Student: The target is an ATP-binding protein from Actinomycetes.

Target sequence: MEVKIGVQHAPREIVLESGQTAEEVEQSVADALAGKAQLLSLTDDKGRKVLVPADRIAYVEIGEPTTRRVGFGAL

Starting nanobody, numbered sequentially: QVQLVESGGGLVQTGDSLRLSCAASGRTFSIIIMGWFRQAPGKERELVAAISWSRGTIYYADFAKGRFTISRDNAKNMLYLRMSSLKPEDTAVYYCAAIARPPGGRRLLPFDYWGQGTQVTVSS

The two are predicted to dock like this:
């Protein structure tokens, strides 16, 4: 599942592929925005951590992968 | 989308208790988190407490622990803050706020739904 993070004053979104459910990602975002954690910490599907200061989060978008890479339509 | 209305503020004395209420309406099914913030004159707005709407997980700021209790009634779409052992430094405008899913989207924003606030004044 693709997650996009908008960061204040940053020119680009952070984009990662997450193995977590949408509900799990929502909970992590909620924890950071509610002040339980000073950092939003998400783990991508390769075990790498993405860390974003909670006070710099402009938005988090949680969605399906939107594009096939090979030019053939998916069913 | 979501409308929030606070009530229950007022003038009280040091050591008193007070319960704030917040009624949510509109697309209340989309609420993920609700919380209470406060802003004293000349200070930045600060989180008091928050609650995950579906799971009921609760977060308190350090100054609120042991004195304040956040709770919810999902059937009535009500959020509450019970404040006890009130002190003059608790004097502030208290705001109800929410994080909610936008219609048709998956983009979450920092707390973007706010009530108009209710004044709490604690006299010495």
């Amino acid at each position: 599942m693709e997650v996009k993070i908008g960061v204040q004053h940053a020119p680009r979104e952070i984009v990662l592929e997450s193995g977590q459910t949408a509900e799990e990602v929502e909970q992590s975002v909620a924890d950071a925005l509610a002040g339980k954690a000073q950092l939003l910490s998400l783990t991508d599907d390769k075990g790498r951590k993405v860390l974003v200061p909670a006070d710099r989060i402009a938005y988090v978008e949680i969605g399906e992968p939107t594009t096939r890479r090979v030019g053939f339509g998916a069913l | 989308q979501v409308q929030l209305v606070e009530s229950g503020g007022g003038l009280v004395q040091t050591g008193d208790s007070l319960r704030l209420s917040c009624a949510a309406s509109g697309r209340t099914f989309s609420i993920i988190i609700m919380g209470w913030f406060r802003q004293a004159p000349g200070k930045e707005r600060e989180l008091v407490a928050a609650i995950s709407w579906s799971r009921g997980t609760i977060y308190y700021a350090d100054f609120a622990k042991g004195r304040f209790t956040i709770s919810r009634d999902n059937a009535k779409n009500m959020l509450y803050l019970r404040m006890s052992s009130l002190k003059p430094e608790d004097t502030a405008v208290y705001y109800c706020a929410a994080i909610a899913r936008p219609p048709g989207g998956r983009r979450l924003l920092p707390f973007d739904y706010w009530g108009q606030g209710t004044q709490v004044t604690v006299s010495s």

Tutor: Every structure and effect here is computed rather than measured, with each outcome resting on how a modelled interface is rated.

Student: The first mutant combines I33E, A50I, R55S and I99L in the binder. I33 rests on target A30 and A34, and I99 on L33, while A50 and R55 only graze A34 and Q27. True or false: these mutations strengthen predicted binding.

Tutor: False; predicted binding gets weaker, and no reliable pose emerges. A charge against two alanines may be costly, but the four mutations can't be separated. The starting design remains the reference.

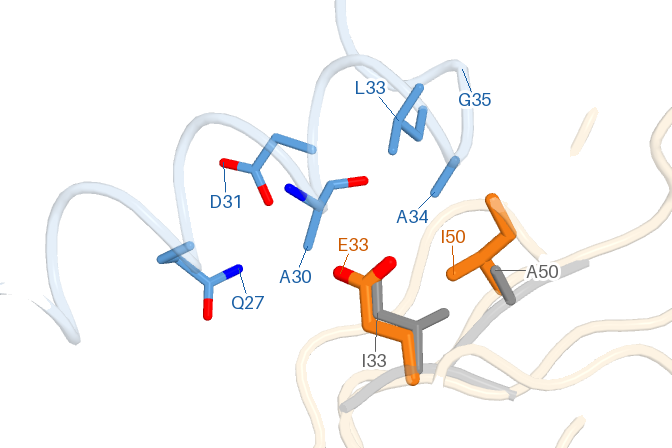
I33E and A50I overlaid on the reference pose near target A30, L33 and A34, with old side chains gray, new ones orange and target residues blue. The close-ups each come from a single predicted structure, whose polar contacts are dashed; a bond that most other predictions lack is treated as absent in the text.

Student: Binder R107, in CDR3, forms salt bridges with target E13 and E61 and lies against target Y59. Briefly: R107E and predicted binding?

Tutor: It impairs it, leaving the binder's placement uncertain. Reversing the charge probably turns attraction to those glutamates into repulsion.

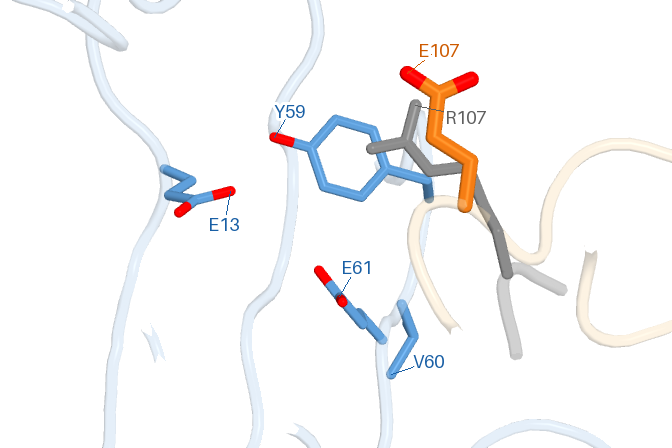
R107E with target E13, Y59 and E61.

Student: Binder L109 packs against target Y59. Is the L109D version predicted to bind better than the reference?

Tutor: No, it's a poorer binder in the model, with no dependable pose. Aspartate is short and charged, so it likely covers the aromatic ring poorly.

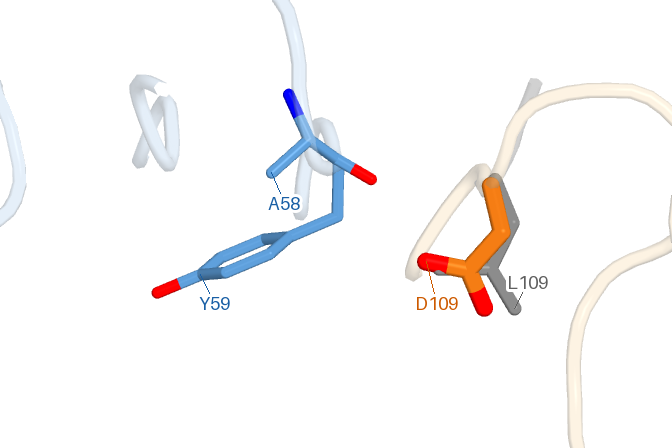
L109D with target A58 and Y59.

Student: Now S52N, L108I, L109Y and F111M together. Binder S52 grazes target Q27, L109 touches target Y59, and F111 touches A34. L108 sits on E26 and V29 and pairs its backbone with V60. True or false: predicted binding strengthens.

Tutor: True, it improves, and this mutant becomes the reference. N52 hydrogen-bonds to target Q27, I108 and Y109 keep their predecessors' contacts, and M111 has no stable partner. The longer reach of asparagine may help, but no single mutation can take the credit.

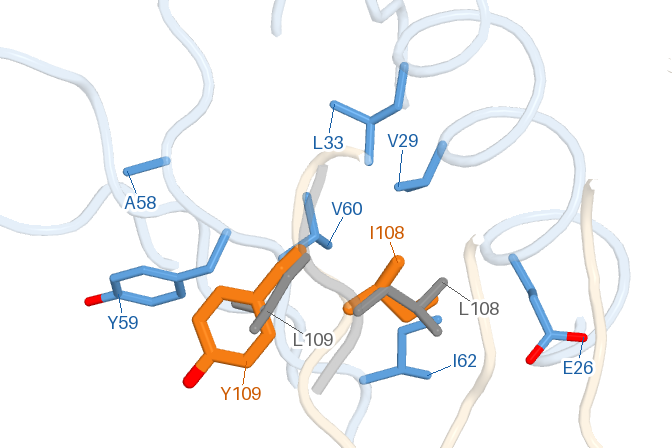
L108I and L109Y with target E26, V29, Y59 and V60.

Student: Binder R101 makes a salt bridge with target E26. What does R101N do to predicted binding?

Tutor: It impairs it severely, and the model finds no convincing complex. Asparagine lacks both the charge and the length that presumably let arginine hold E26.

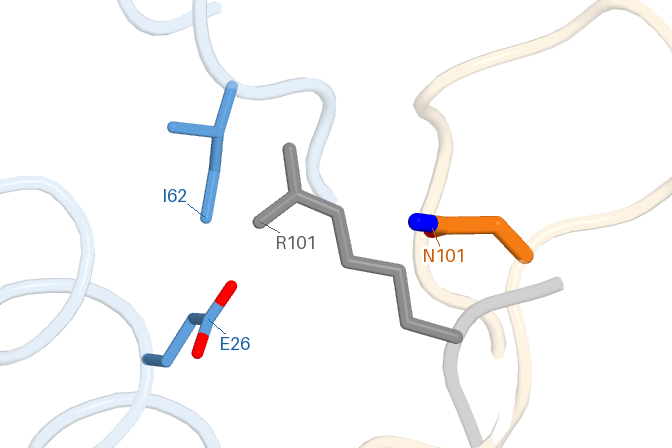
R101N with target E26 and I62.

Student: Take I32R, N52K, R101W and Y109L. Binder I32 and R101 both contact target E26, N52 bonds to Q27, and Y109 leans on target Y59. Should this version bind better than the reference?

Tutor: No, it's predicted to be far poorer, with no settled pose. Losing the R101 salt bridge would fit the R101N result, though the other mutations may contribute.

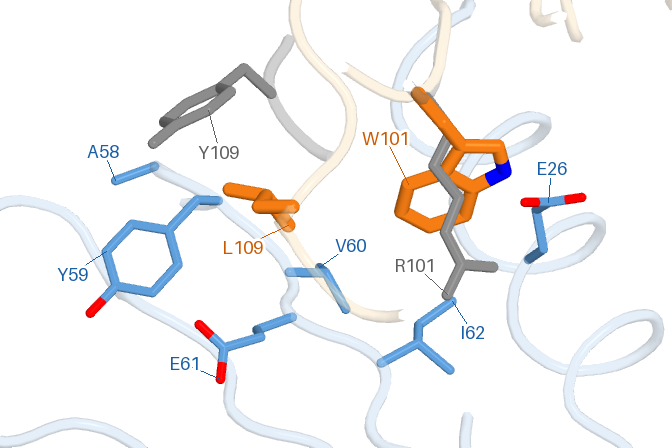
Y109L and R101W overlaid on the reference pose near target E26 and Y59.

Student: Binder G104, in CDR3, has no lasting contact with the target. True or false: G104R strengthens predicted binding.

Tutor: False; it gets much weaker, and the pose becomes unreliable. The contacts don't explain this. Glycine allows backbone angles that other residues resist, so the loop may need it to take its shape.

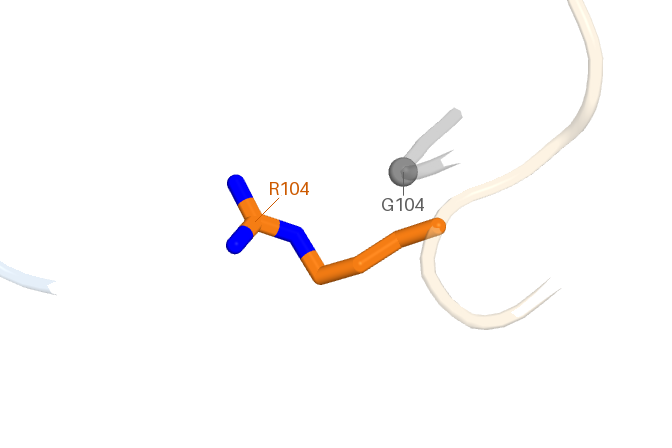
G104R overlaid on the reference pose, with no target residue near enough to draw.

Student: Back to binder R107, which pairs with target E13 and E61 and touches target Y59. Briefly: R107W and predicted binding?

Tutor: It impairs it greatly, with no trustworthy placement. Tryptophan could pack on a tyrosine but cannot form salt bridges. Together with R107E, this suggests the positive charge matters.

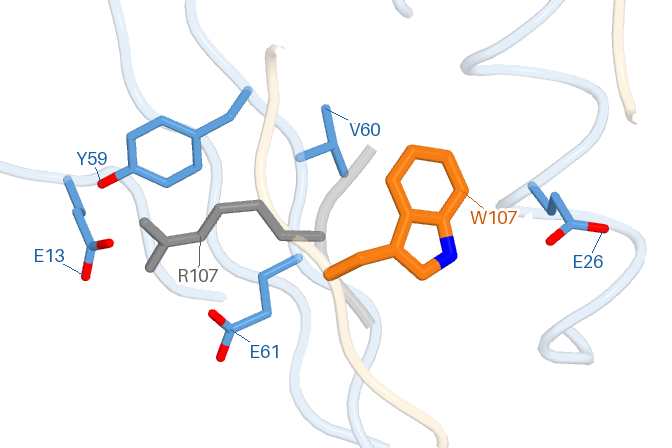
R107W overlaid on the reference pose near target E13, Y59 and E61.

Student: Binder Y109 lies against target Y59. Is the Y109E version a better binder in the model?

Tutor: No, a much poorer one, without a credible pose. As with aspartate here, an acid seems a poor substitute for a side chain that can cover the ring.

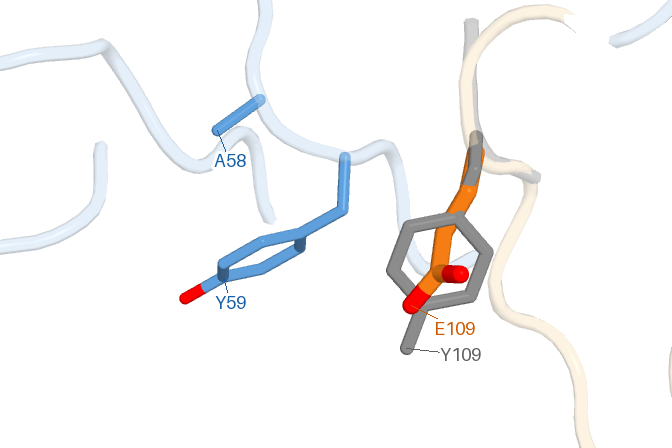
Y109E with target A58 and Y59.

Student: Binder P110 nestles against target L33 and A58. True or false: P110L strengthens predicted binding.

Tutor: False; it weakens sharply, and the model can't place the binder with confidence. Leucine is also nonpolar, so I infer that proline's compact shape or its restraint on the backbone matters.

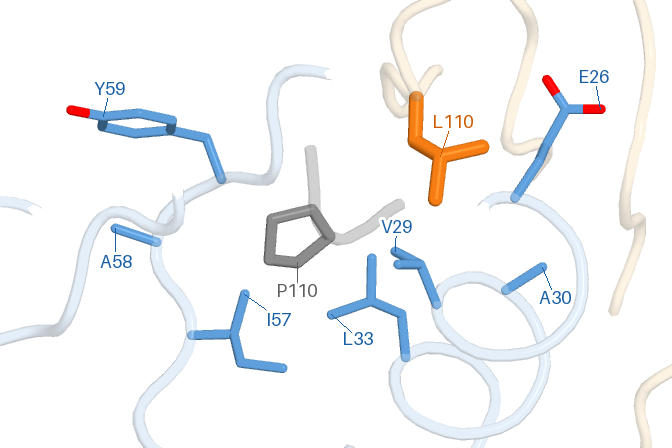
P110L overlaid on the reference pose near target L33, I57 and A58.

Student: Binder M111 makes no consistent contact with the target. What about M111W and predicted binding?

Tutor: It improves it greatly, giving a new reference. W111 hydrogen-bonds to the backbone of target L33, presumably through its ring NH, a donor that methionine and phenylalanine lack. Binder Y59, in CDR2, also gains a hydrogen bond to target D31 and packing on A34, while losing touch with G35. The tryptophan may help seat the binder on this helix.

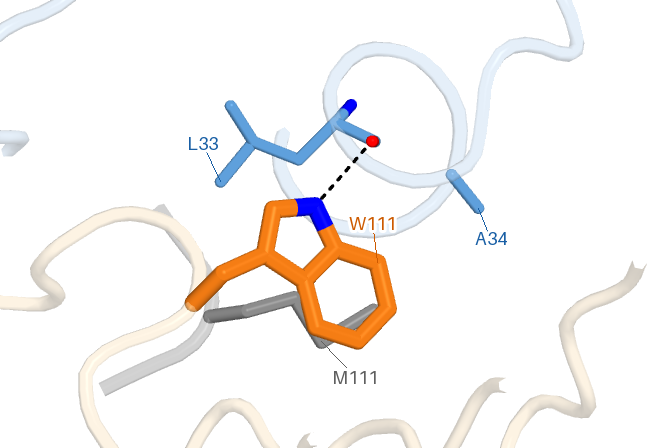
M111W with target L33 and A34.

Student: With W111 in place, binder Y109 still rests on target Y59. Is the Y109E version predicted to beat this reference?

Tutor: No, it's the poorer binder. This time a pose survives, but E109 only brushes target A58 and Y59. W111 may hold the complex together, while the lost ring packing still appears to cost something.

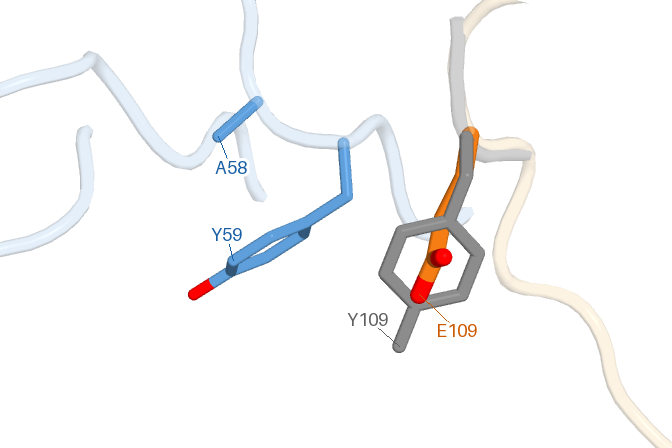
Y109E in the W111 background, with target A58 and Y59.

Student: Next are Y59R, I108K, Y109T and P110V. Binder Y59 bonds to target D31 and touches A34 and K36. I108 pairs its backbone with V60, Y109 meets target Y59, and P110 meets L33, I57 and A58. True or false: predicted binding strengthens.

Tutor: False; it gets far weaker, with no clear pose. The mutant disturbs contacts with both the target's helix and its strand, so the blame can't be assigned to one mutation.

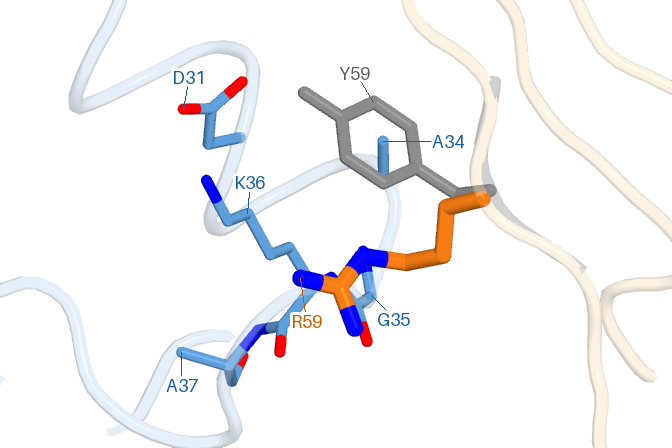
Y59R overlaid on the reference pose near target D31, A34 and K36.

Student: Binder W111 hydrogen-bonds to the backbone of target L33. Briefly: W111D and predicted binding?

Tutor: It impairs it heavily. D111 finds no steady partner. Binder I108 gains packing on target V29, but A50 leaves A34, and the hydrogen bonds from N52 to Q27 and from binder Y59 to D31 disappear. Aspartate has neither the donor nor the bulk, and the wider losses suggest that tryptophan steadies CDR2's contacts too.

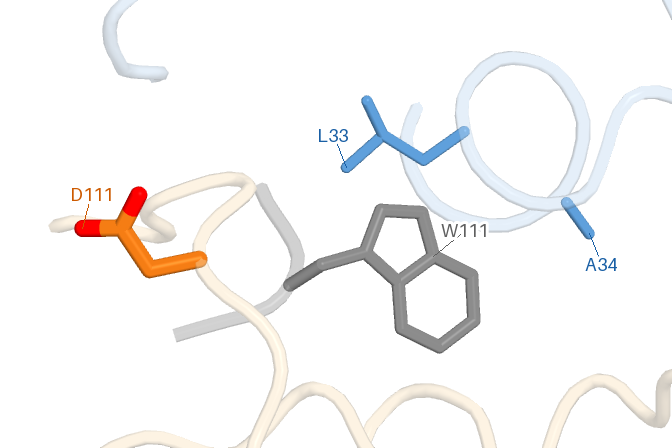
W111D with target L33 and A34.

Student: Binder I33, in CDR1, packs on target A30. Is the I33V version expected to bind better than the reference?

Tutor: Yes, it's the better binder in the model and becomes the reference. V33 still touches A30. Binder I32 now reaches A30 too, N52 adds a hydrogen bond to D31, and binder Y59 regains G35. Trimming one carbon while staying nonpolar probably lets the helix settle closer.

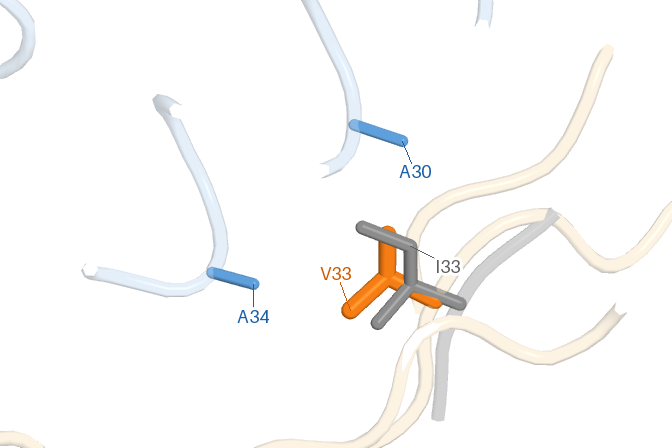
I33V with target A30 and A34.

Student: Binder R55, in CDR2, packs on target Q27 and hydrogen-bonds to it. True or false: R55D strengthens predicted binding.

Tutor: False; it gets weaker. D55 still bonds to Q27, but its negative charge sits near target D31. Binder Y59 loses its contacts with D31 and K36, although binder T57 picks up K36. Repulsion between the aspartates may be shifting the loop.

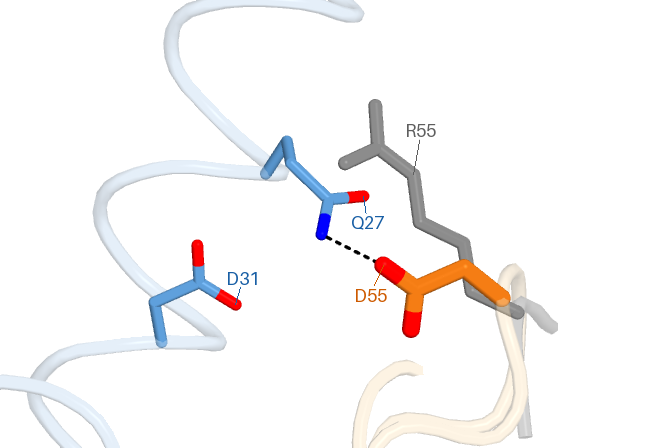
R55D with target Q27 and D31.

Student: Consider Y59R, R107F, I108A and Y109T. Binder Y59 spans target D31, A34, G35 and K36, and R107 pairs with E61. I108 contacts E26, V29 and V60, and Y109 touches target Y59. What happens to predicted binding?

Tutor: It is badly impaired, and no firm pose remains. Removing R107's charge and Y109's ring echoes earlier single mutations, but their individual shares here are unknown.

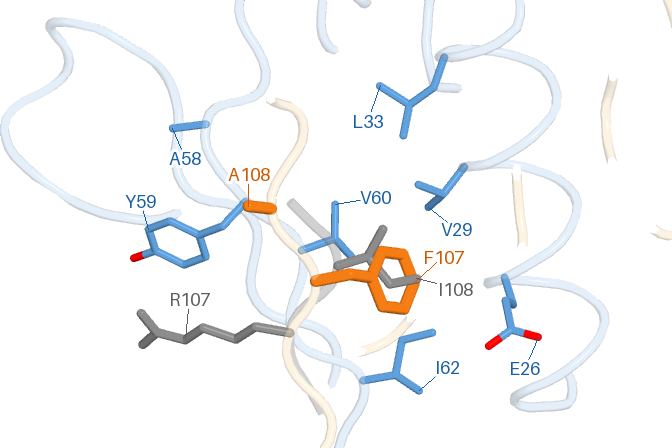
R107F and I108A with target E26, V29, Y59 and V60.

Student: And S54T, R55G, Y59L and P110H? Binder S54 and R55 bond to target Q27, binder Y59 bonds to D31, and P110 sits against L33, I57 and A58. Is this version predicted to bind better?

Tutor: No, far worse, and its placement is unresolved. Leucine and glycine cannot make the side-chain hydrogen bonds of the residues they replace, and histidine may crowd proline's site. Any of these could contribute.

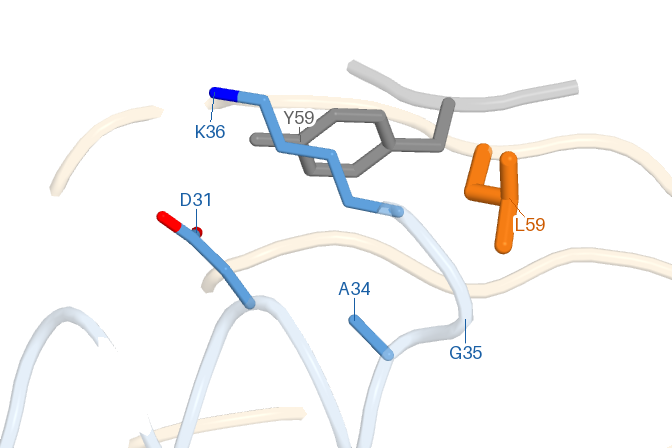
Y59L with target D31, A34, G35 and K36.

Student: Which design comes out best overall?

Tutor: The one carrying I33V, S52N, L108I, L109Y and F111W, the last by way of methionine. It has a confidently modelled interface and is predicted to bind far better than the starting design.

Final sequence: QVQLVESGGGLVQTGDSLRLSCAASGRTFSIIVMGWFRQAPGKERELVAAINWSRGTIYYADFAKGRFTISRDNAKNMLYLRMSSLKPEDTAVYYCAAIARPPGGRRIYPWDYWGQGTQVTVSS

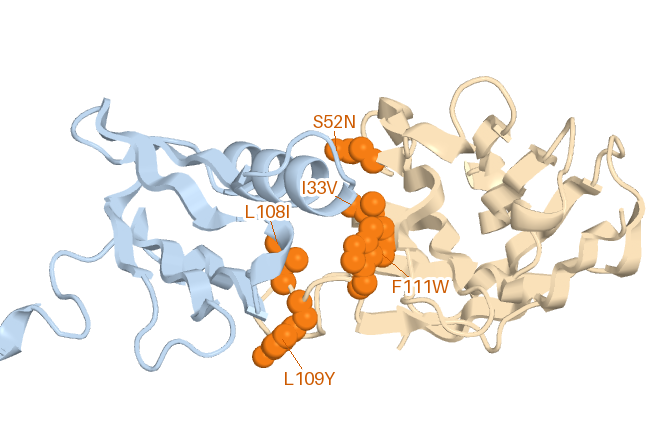
The final complex, with the target pale blue, the binder pale orange and side chains that differ from the start as orange spheres.

Student: So what does this target want from a binder?

Tutor: The predictions favor gripping both the target's helix from E26 to A34 and its strand from A58 to E64.

On the helix, they favor tryptophan at binder 111 for the L33 backbone, arginine at 101 for E26, and a small nonpolar valine at 33 against A30. Binder N52, S54, R55 and Y59 supply hydrogen bonds to target Q27 and D31, though of these only R55 is tested alone.

Along the strand, binder R106 and I108 pair their backbones with target I62 and V60, and R106 also forms a salt bridge with E64. The predictions favor arginine at 107 for E61, tyrosine or leucine at 109 against target Y59, and proline at 110 between helix and strand. Glycine at 104 seems worth keeping despite having no steady contact.

They argue against removing the positive charge at binder 101 or 107, replacing G104 or P110 with something bulky, and putting acids at 55, 107, 109 or 111, where the target offers like charges or nonpolar surface.